Scientist: The target is the CRISPR system Cms endoribonuclease Csm3 from Bacteroidales: MEKLVKKIKISCRLHVLTGLHIGGSKENVEIGGIDCPVIKVATRKNQPYIPGSSLKGKMRCLLEQVAGATKVGANEKVNNMFGTANKDNTLPSKLIVRDAYLTDKSVTDLEACDALDMPYTENKFENTIDRVAGKAEHPRQQERVPAGAEFAVEMILNIWDDDNEKELMAMLEEGIRLIENDYLGGSGSRGYGQVKFEDVNYKVVYPEK

The starting minibinder is: GKYEEFMELFAQAQAAKEEAYRKAGGDLERRARIRQRRNALMPRMNALYQRLVRAEGEEAERILEQLREVLRQMMALAQ

The two are predicted to dock like this:
């Protein structure tokens, strides 16, 4: 039976370089009246945030692509870190990615940004034509977290007695670089969601004593 | 059509905002008041726009008239 021997906390600031759009579960005209709203956390003044699942999912996707995985869960090393829910081979995830909220500085800066028509986000009308349906030719409102915003990212990497710590850390670091050279959220092919991870810090939080 | 008129009015409202900020210059209190007043009208503008998308005929024209009024208010508050 495997034994947990270490927990490493990874902390950093995620800096938004180009407008970031991570959508909610669905668009609803009865909520806010915006075609494409970003996901928000109601208990934090309805601020935009980055779900841990969005960040973790993007990282896994890119690592699988680089490894040449032909289907979900086809790469053993990626599965070892991110887990798998396969009925015949269930592996737990070794990486916890927390929800990332705006830094206190970014909250203050965005609240003071008079160029924004919304408290923490920008709203852009874009032409969208649904040629398959032949309808809905209205300009769509696309909500984005503006460039310059920063989110506090925290991840926990669990190391078990049969793990190679250096290999897991190298995969995490490659995952970060892959995201920086790609995008986060929607509309990346149109320039959305370029990000940079700044001031990456590692701290062993277990064993503490 | 209806979207073209809305987009023209919205562009005018945004131009008025930019001019108001230019006139306010470094007057942070005036800039904040402009932002606060305009942003208070944004939810109504957004809701009316989404209704316009779903409306046709006379209903669409009634909604467009309400949008004209909200956008005029947004322009006036930027003064």
């Amino acid at each position: 039976m495997e034994k947990l021997v270490k927990k490493i906390k990874i902390s950093c600031r995620l800096h938004v370089l180009t407008g970031l759009h991570i959508g909610g579960s669905k668009e609803n005209v009865e909520i806010g009246g915006i075609d494409c709203p970003v996901i928000k956390v109601a208990t934090r003044k309805n601020q935009p945030y980055i779900p841990g699942s969005s960040l973790k999912g993007k990282m896994r996707c890119l690592l699988e692509q680089v490894a040449g995985a032909t289907k979900v869960g086809a790469n053993e090393k990626v599965n070892n870190m991110f887990g798998t829910a396969n009925k015949d081979n269930t592996l737990p995830s070794k990486l916890i990615v927390r929800d990332a909220y705006l830094t206190d500085k970014s909250v203050t800066d965005l609240e003071a940004c008079d160029a924004l028509d919304m408290p923490y986000t920008e709203n852009k009308f874009e032409n969208t034509i649904d040629r398959v349906a032949g309808k809905a030719e209205h300009p769509r409102q696309q909500e984005r977290v503006p460039a310059g915003a920063e989110f506090a990212v925290e991840m926990i990497l669990n190391i078990w007695d049969d793990d190679n710590e250096k290999e897991l850390m190298a995969m995490l670091e490659e995952g970060i670089r892959l995201i920086e050279n790609d995008y986060l959220g929607g509309s990346g092919s149109r320039g959305y969601g370029q990000v940079k991870f700044e001031d990456v810090n590692y701290k062993v939080v277990y064993p503490e004593k | 059509g209806k979207y073209e008129e809305f987009m023209e009015l919205f562009a005018q409202a945004q131009a008025a905002k930019e001019e108001a900020y230019r006139k306010a210059g470094g007057d942070l209190e005036r800039r904040a008041r402009i932002r606060q007043r305009r942003n208070a009208l944004m939810p109504r503008m957004n809701a009316l726009y989404q209704r316009l998308v779903r409306a046709e005929g006379e209903e669409a024209e009634r909604i467009l008239e309400q949008l004209r009024e909200v956008l005029r208010q947004m322009m006036a508050l930027a003064q």

All structures and binding effects here are model predictions, so experiments might show something different.

What does M7I do in the binder's first helix?

Colleague: It is predicted to bind worse. Isoleucine touches target F125 and P139, as methionine does, so the contacts don't explain the loss. Perhaps a branched side chain fits less comfortably than a flexible one. The starting sequence remains the working design.

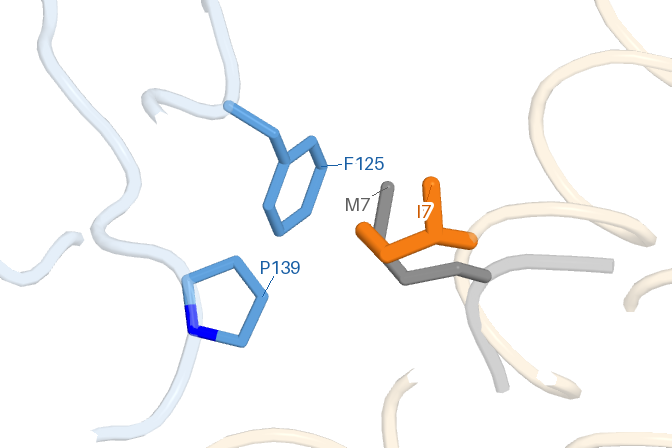
Binder edit M7I, with the old side chain in gray, the new one in orange, and target F125 and P139 in blue. In every panel, a dashed line is a polar contact in that particular model; a bond that most other predictions lack is treated as absent in the text.

Scientist: What about R35Y, in the second helix?

Colleague: The modelled interaction gets weaker. Binder R35 hydrogen-bonds to the target backbone at L110, E111, C113, L116, M118 and P119, and rests against C113 and D114. Tyrosine probably cannot reproduce that network, though the variant's placement is too uncertain to describe. Arginine stays.

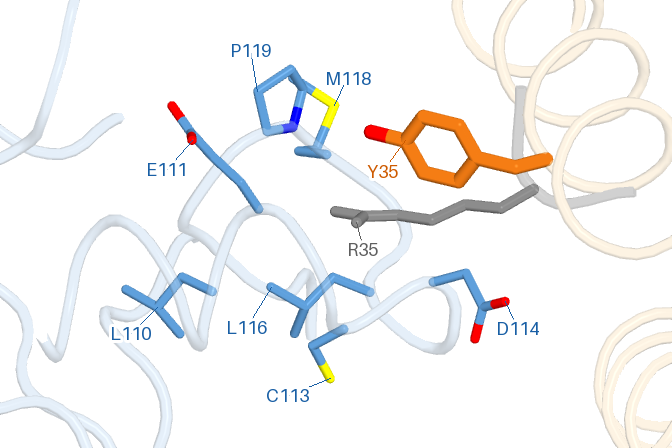
R35Y with target L110, E111, C113, D114, L116, M118 and P119.

Scientist: And R35L at the same position?

Colleague: That design is predicted to bind far worse and is dropped. It has no reliable bound arrangement either. Leucine's side chain cannot donate hydrogen bonds, which fits the idea that this stretch of target backbone favors arginine's donors.

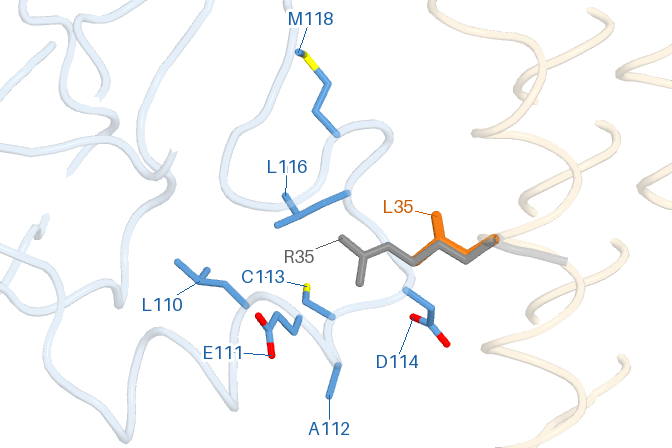
R35L overlaid on the earlier design's pose, with target L110 through D114, L116 and M118.

Scientist: How does A47Y fare, farther along that helix?

Colleague: Predicted binding is about the same. Alanine has no consistent contact with the target, and tyrosine only grazes target E30 and G32. The extra bulk seems to find little to hold, and the edit is not kept.

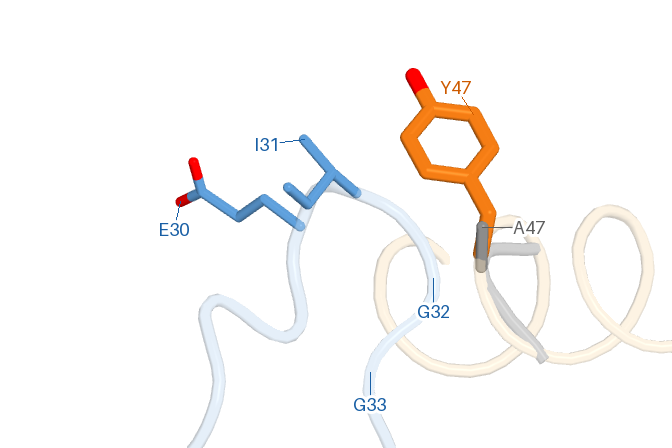
A47Y with target E30, I31, G32 and G33.

Scientist: What if K17R in the first helix comes with R35M?

Colleague: The modelled interaction gets much weaker, so neither is adopted. In the working design, binder K17 forms a salt bridge with target D117, but the variant's contacts cannot be trusted. Losing the binder's R35 network is a plausible cause, although this pair cannot reveal what K17R does alone.

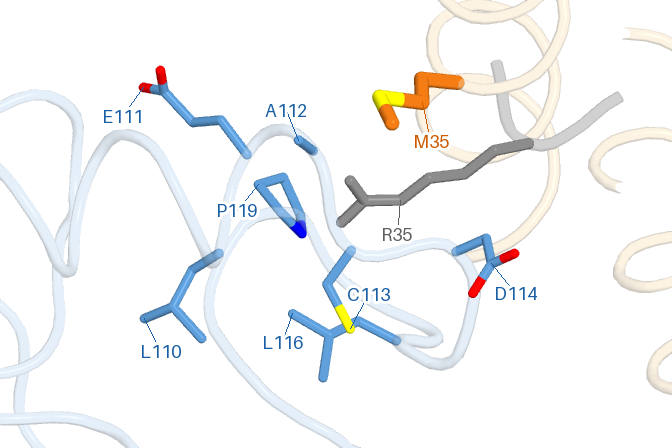
R35M with target L110 through D114, L116 and P119.

Scientist: What happens with Y3N, near the binder's N-terminus?

Colleague: It is predicted to bind worse, and tyrosine stays. Both side chains lie against target H138 and P139. My inference is that a small polar amide covers those rings less effectively than an aromatic face does.

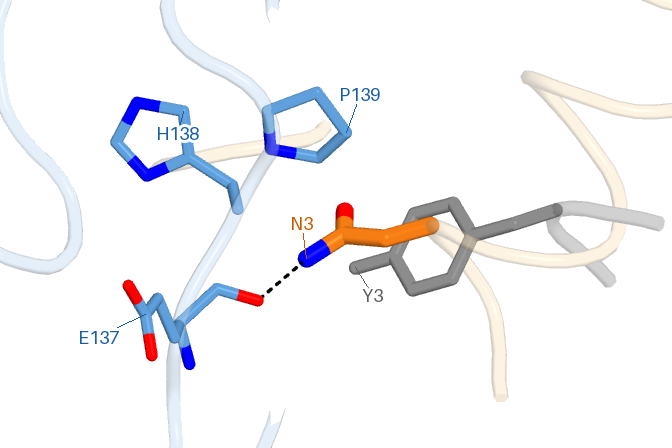
Y3N with target E137, H138 and P139.

Scientist: And F10M with Y21T, both in the first helix?

Colleague: Together they weaken the modelled interaction and are set aside. Binder F10 sits against target F125, which methionine only brushes. Threonine still touches target D114 but lacks tyrosine's hydrogen bond to its backbone. Binder K17 picks up a bond to that backbone, while binder Q14 loses its bond to target D117. Either edit could be responsible.

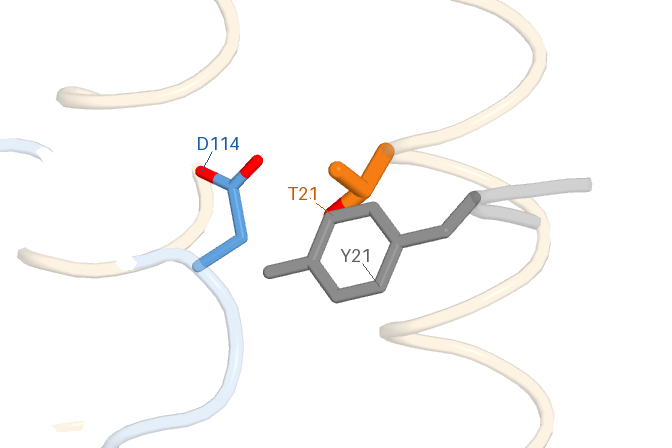
Y21T with target D114.

Scientist: How about F6T in the first helix with R31L in the second?

Colleague: This design is predicted to bind far worse, and the working design stands. The edits remove an aromatic ring that meets target F125 and a positive charge that pairs with target D114. Both losses could matter, but they come together, and the variant cannot be placed with confidence.

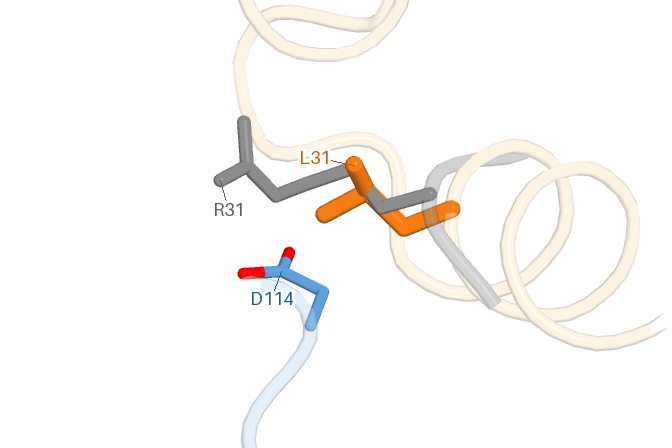
R31L superimposed on the earlier design's pose, with target D114.

Scientist: What does Y21N do by itself?

Colleague: The modelled interaction hardly changes. Asparagine gives up the hydrogen bond to the backbone of target D114 and only skims that residue, so the bond appears dispensable. That casts some suspicion on F10M in the earlier pair, though threonine need not behave like asparagine. The binder keeps Y21.

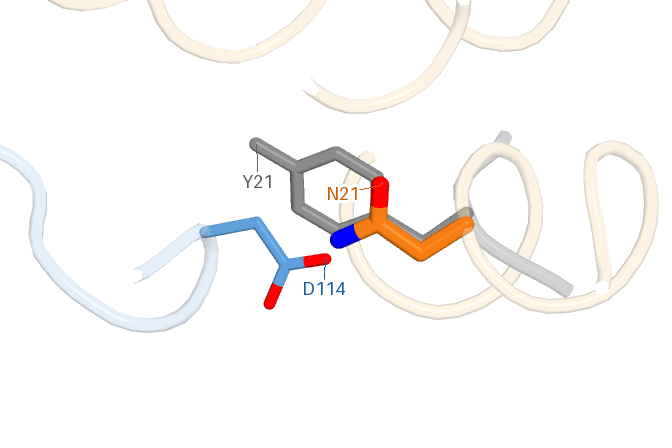
Y21N with target D114.

Scientist: And N39Y, in the second helix?

Colleague: It is predicted to bind better. Asparagine touches only target D117, whereas tyrosine also reaches M118 and P119, whose nonpolar side chains plausibly suit its ring. Binder R35 adjusts too, losing backbone bonds to target L110, C113 and M118 while gaining contact with A112 and a salt bridge with D114. This becomes the working design.

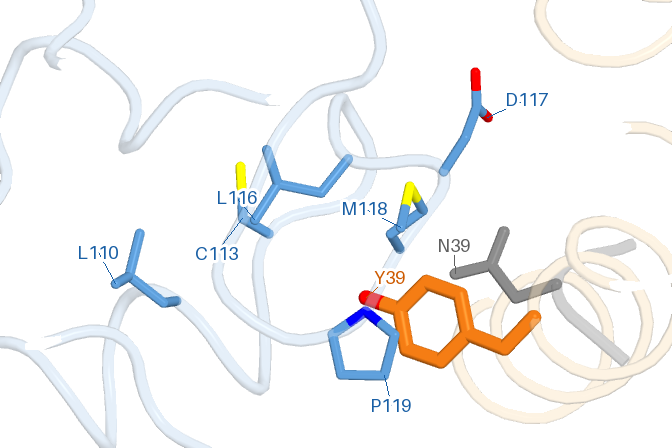
N39Y with target L110, C113 and L116 through P119.

Scientist: What does Y3F do on that background?

Colleague: Predicted binding stays roughly level, so it is not carried forward. Phenylalanine keeps target P139 but trades H138 for N127 and E137. The binder's backbone at K2, F3 and E4 hydrogen-bonds to target E137, although binder E4 brings a like charge close to it. Binder M7 loses its contact with target P139, binder Y49 its hydrogen bond there, and binder V53 its contact with target H138. The gains and losses may cancel.

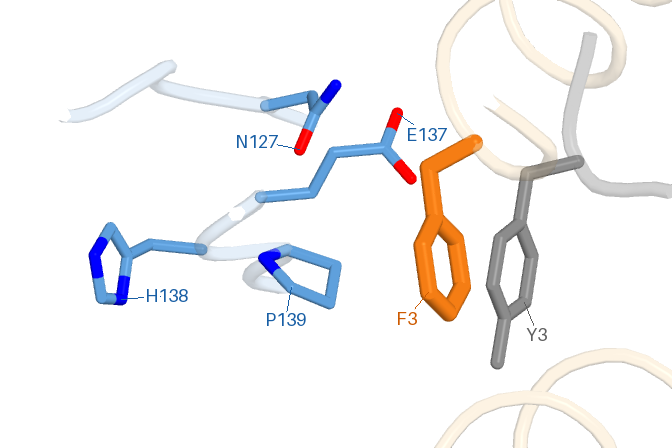
Y3F with target N127, E137, H138 and P139.

Scientist: What about P43R in the second helix with M74Q in the third?

Colleague: The modelled interaction gets much stronger, and both join the working design. The contacts explain little. Proline just grazes target G32, and neither arginine nor either residue at binder position 74 holds a steady target contact. The only gain is binder Y49 settling against target H138. Replacing a proline may steady the helix, but neither edit can be credited separately.

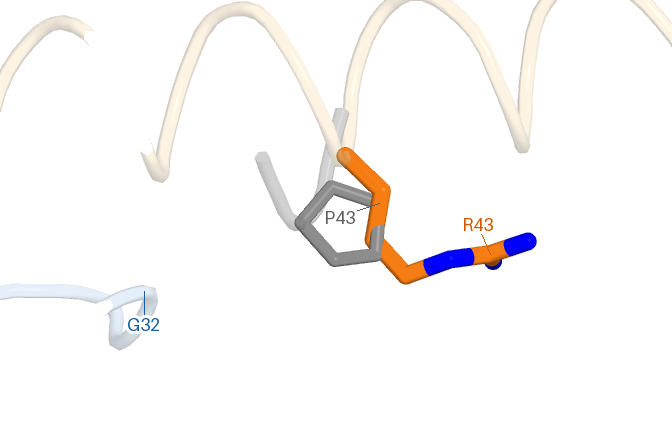
P43R with target G32.

Scientist: How does K17Y compare with that design?

Colleague: It is predicted to bind worse. Binder K17 now bonds to the backbone of target A115 as well as pairing with D117, and tyrosine maintains neither contact. Binder R38 gains a bond to the backbone of target D114, while binder M7 leaves target P139. This acidic loop seems to prefer the positive lysine, which stays.

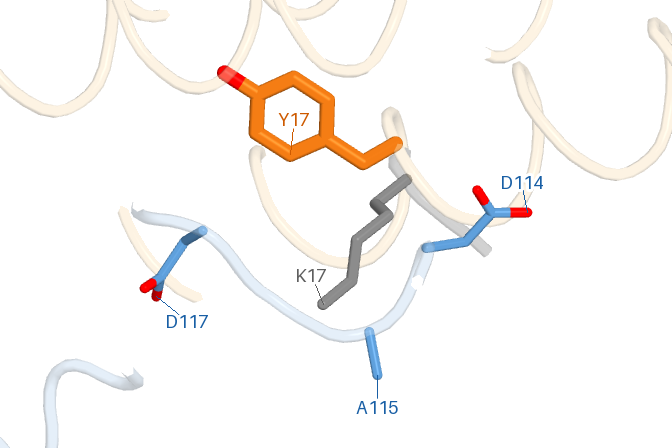
K17Y with target D114, A115 and D117.

Scientist: And Y49R with R54V, both in the second helix?

Colleague: The modelled interaction weakens, so both are discarded. Arginine keeps tyrosine's contacts with target F125, Q141 and the P139 backbone, loses H138, and adds a salt bridge with D35. Binder position 54 has no steady contact either way. Binder R43 and N46 gain contacts along target E30 to G32, but binder Q50 loses its bond to target Q141. New salt bridges may not repay the lost aromatic packing, though R54V could also contribute.

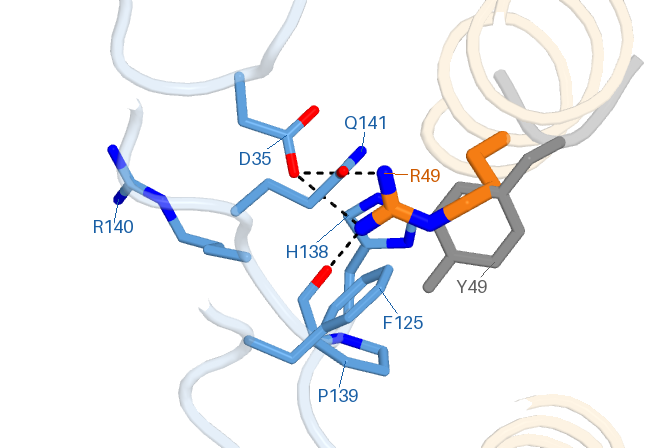
Y49R with target D35, F125 and H138 through Q141.

Scientist: What comes of A13S, in the first helix?

Colleague: It is predicted to bind better and enters the working design. Neither alanine nor serine makes a lasting target contact, so the interface offers no direct explanation.

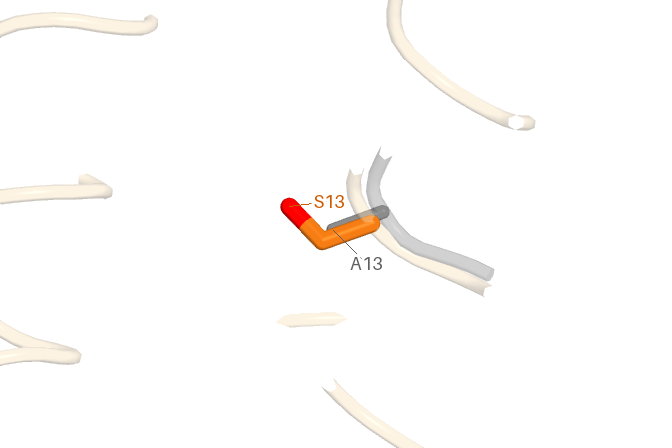
A13S, with no target residue near enough to draw.

Scientist: What does K17D do?

Colleague: The modelled interaction gets weaker, and lysine is retained. Aspartate loses the links to target A115 and D117, and binder Q14 also loses its bond to D117. Binder R35 and R38 gain packing against target D114 and D117, respectively. Repulsion is possible, but neutral tyrosine also lowers predicted binding, so losing lysine's contacts is the simpler inference.

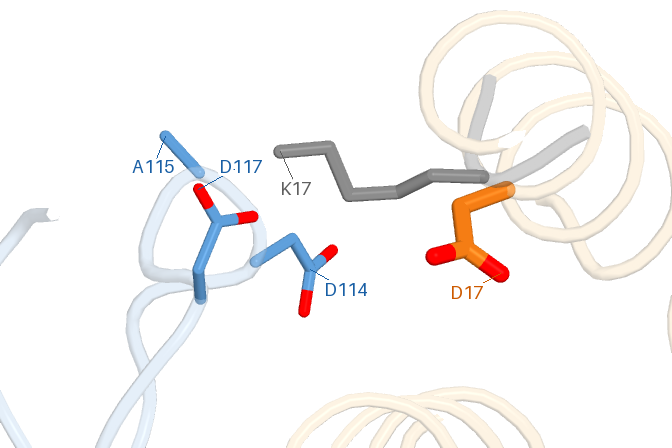
K17D with target D114, A115 and D117.

Scientist: How about M7F together with Y21L?

Colleague: That pair is predicted to bind far worse and is left out. Phenylalanine still meets target F125 and P139, leucine still meets target D114, and binder R38 gains contact with target D117, so the contacts don't account for the drop. Given M7I and Y21N, I suspect a poor fit at binder position 7, but the pair doesn't isolate it.

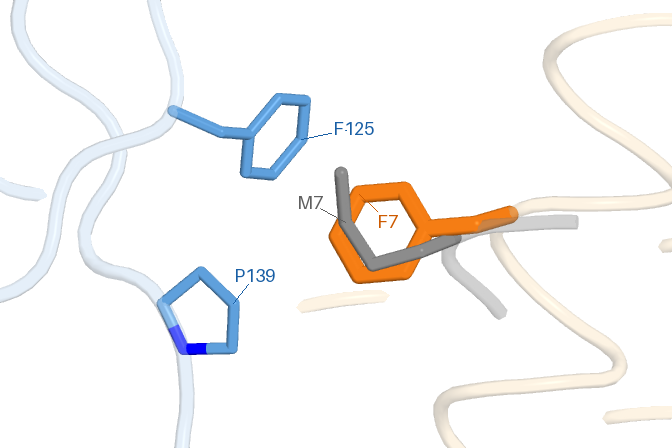
M7F with target F125 and P139.

Scientist: And Y39F with N46D, in the second helix?

Colleague: The modelled interaction is weaker, so neither is kept. Phenylalanine covers target D117, M118 and P119 as tyrosine does, and aspartate preserves asparagine's hydrogen bond to target Q141. The missing hydroxyl or the added negative charge could matter, but the unchanged contacts cannot say which.

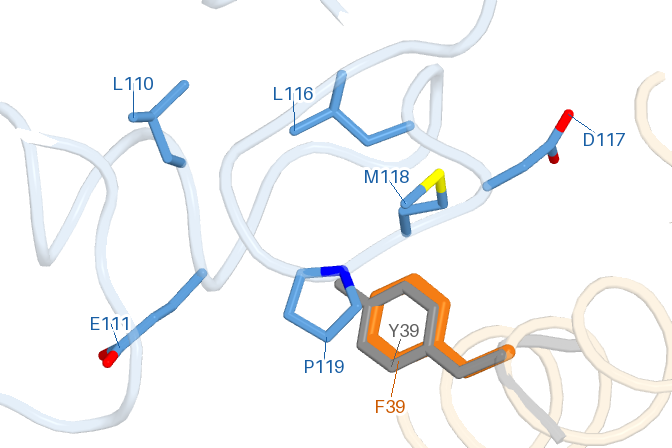
Y39F with target L110, E111 and L116 through P119.

Scientist: Which design comes out best overall?

Colleague: The one carrying A13S, N39Y, P43R and M74Q. It is predicted to bind far better than the start, with a confidently modelled interface. Its sequence is: GKYEEFMELFAQSQAAKEEAYRKAGGDLERRARIRQRRYALMRRMNALYQRLVRAEGEEAERILEQLREVLRQQMALAQ

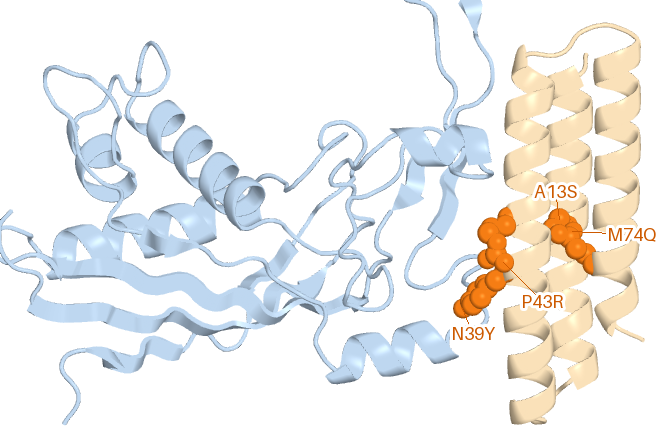
The whole final complex, with the target in pale blue, the binder in pale orange, and side chains that differ from the start as orange spheres.

Scientist: So what does this target want from a binder?

Colleague: The predictions favor positive charges and hydrogen-bond donors around target D114 and D117. Binder R31 and R35 pair with the former, and binder K17 and R38 with the latter, helped by Q14. Binder R35 also holds the target backbone, and tyrosine at binder position 39 covers target M118 and P119.

Around target F125, H138 and P139, they favor aromatic and nonpolar side chains: a ring at binder position 3, flexible M7, and probably F6, F10 and Y49, which change only in paired edits. Nearby, the binder's neutral amides N46 and Q50 hydrogen-bond to target Q141. Binder S13 and the R43 and Q74 pair are favored despite having no steady target contact.

The predictions argue against replacing binder R35, removing the positive charge at K17, shrinking Y3 to a small polar residue, or assuming that any nonpolar side chain can stand in for M7.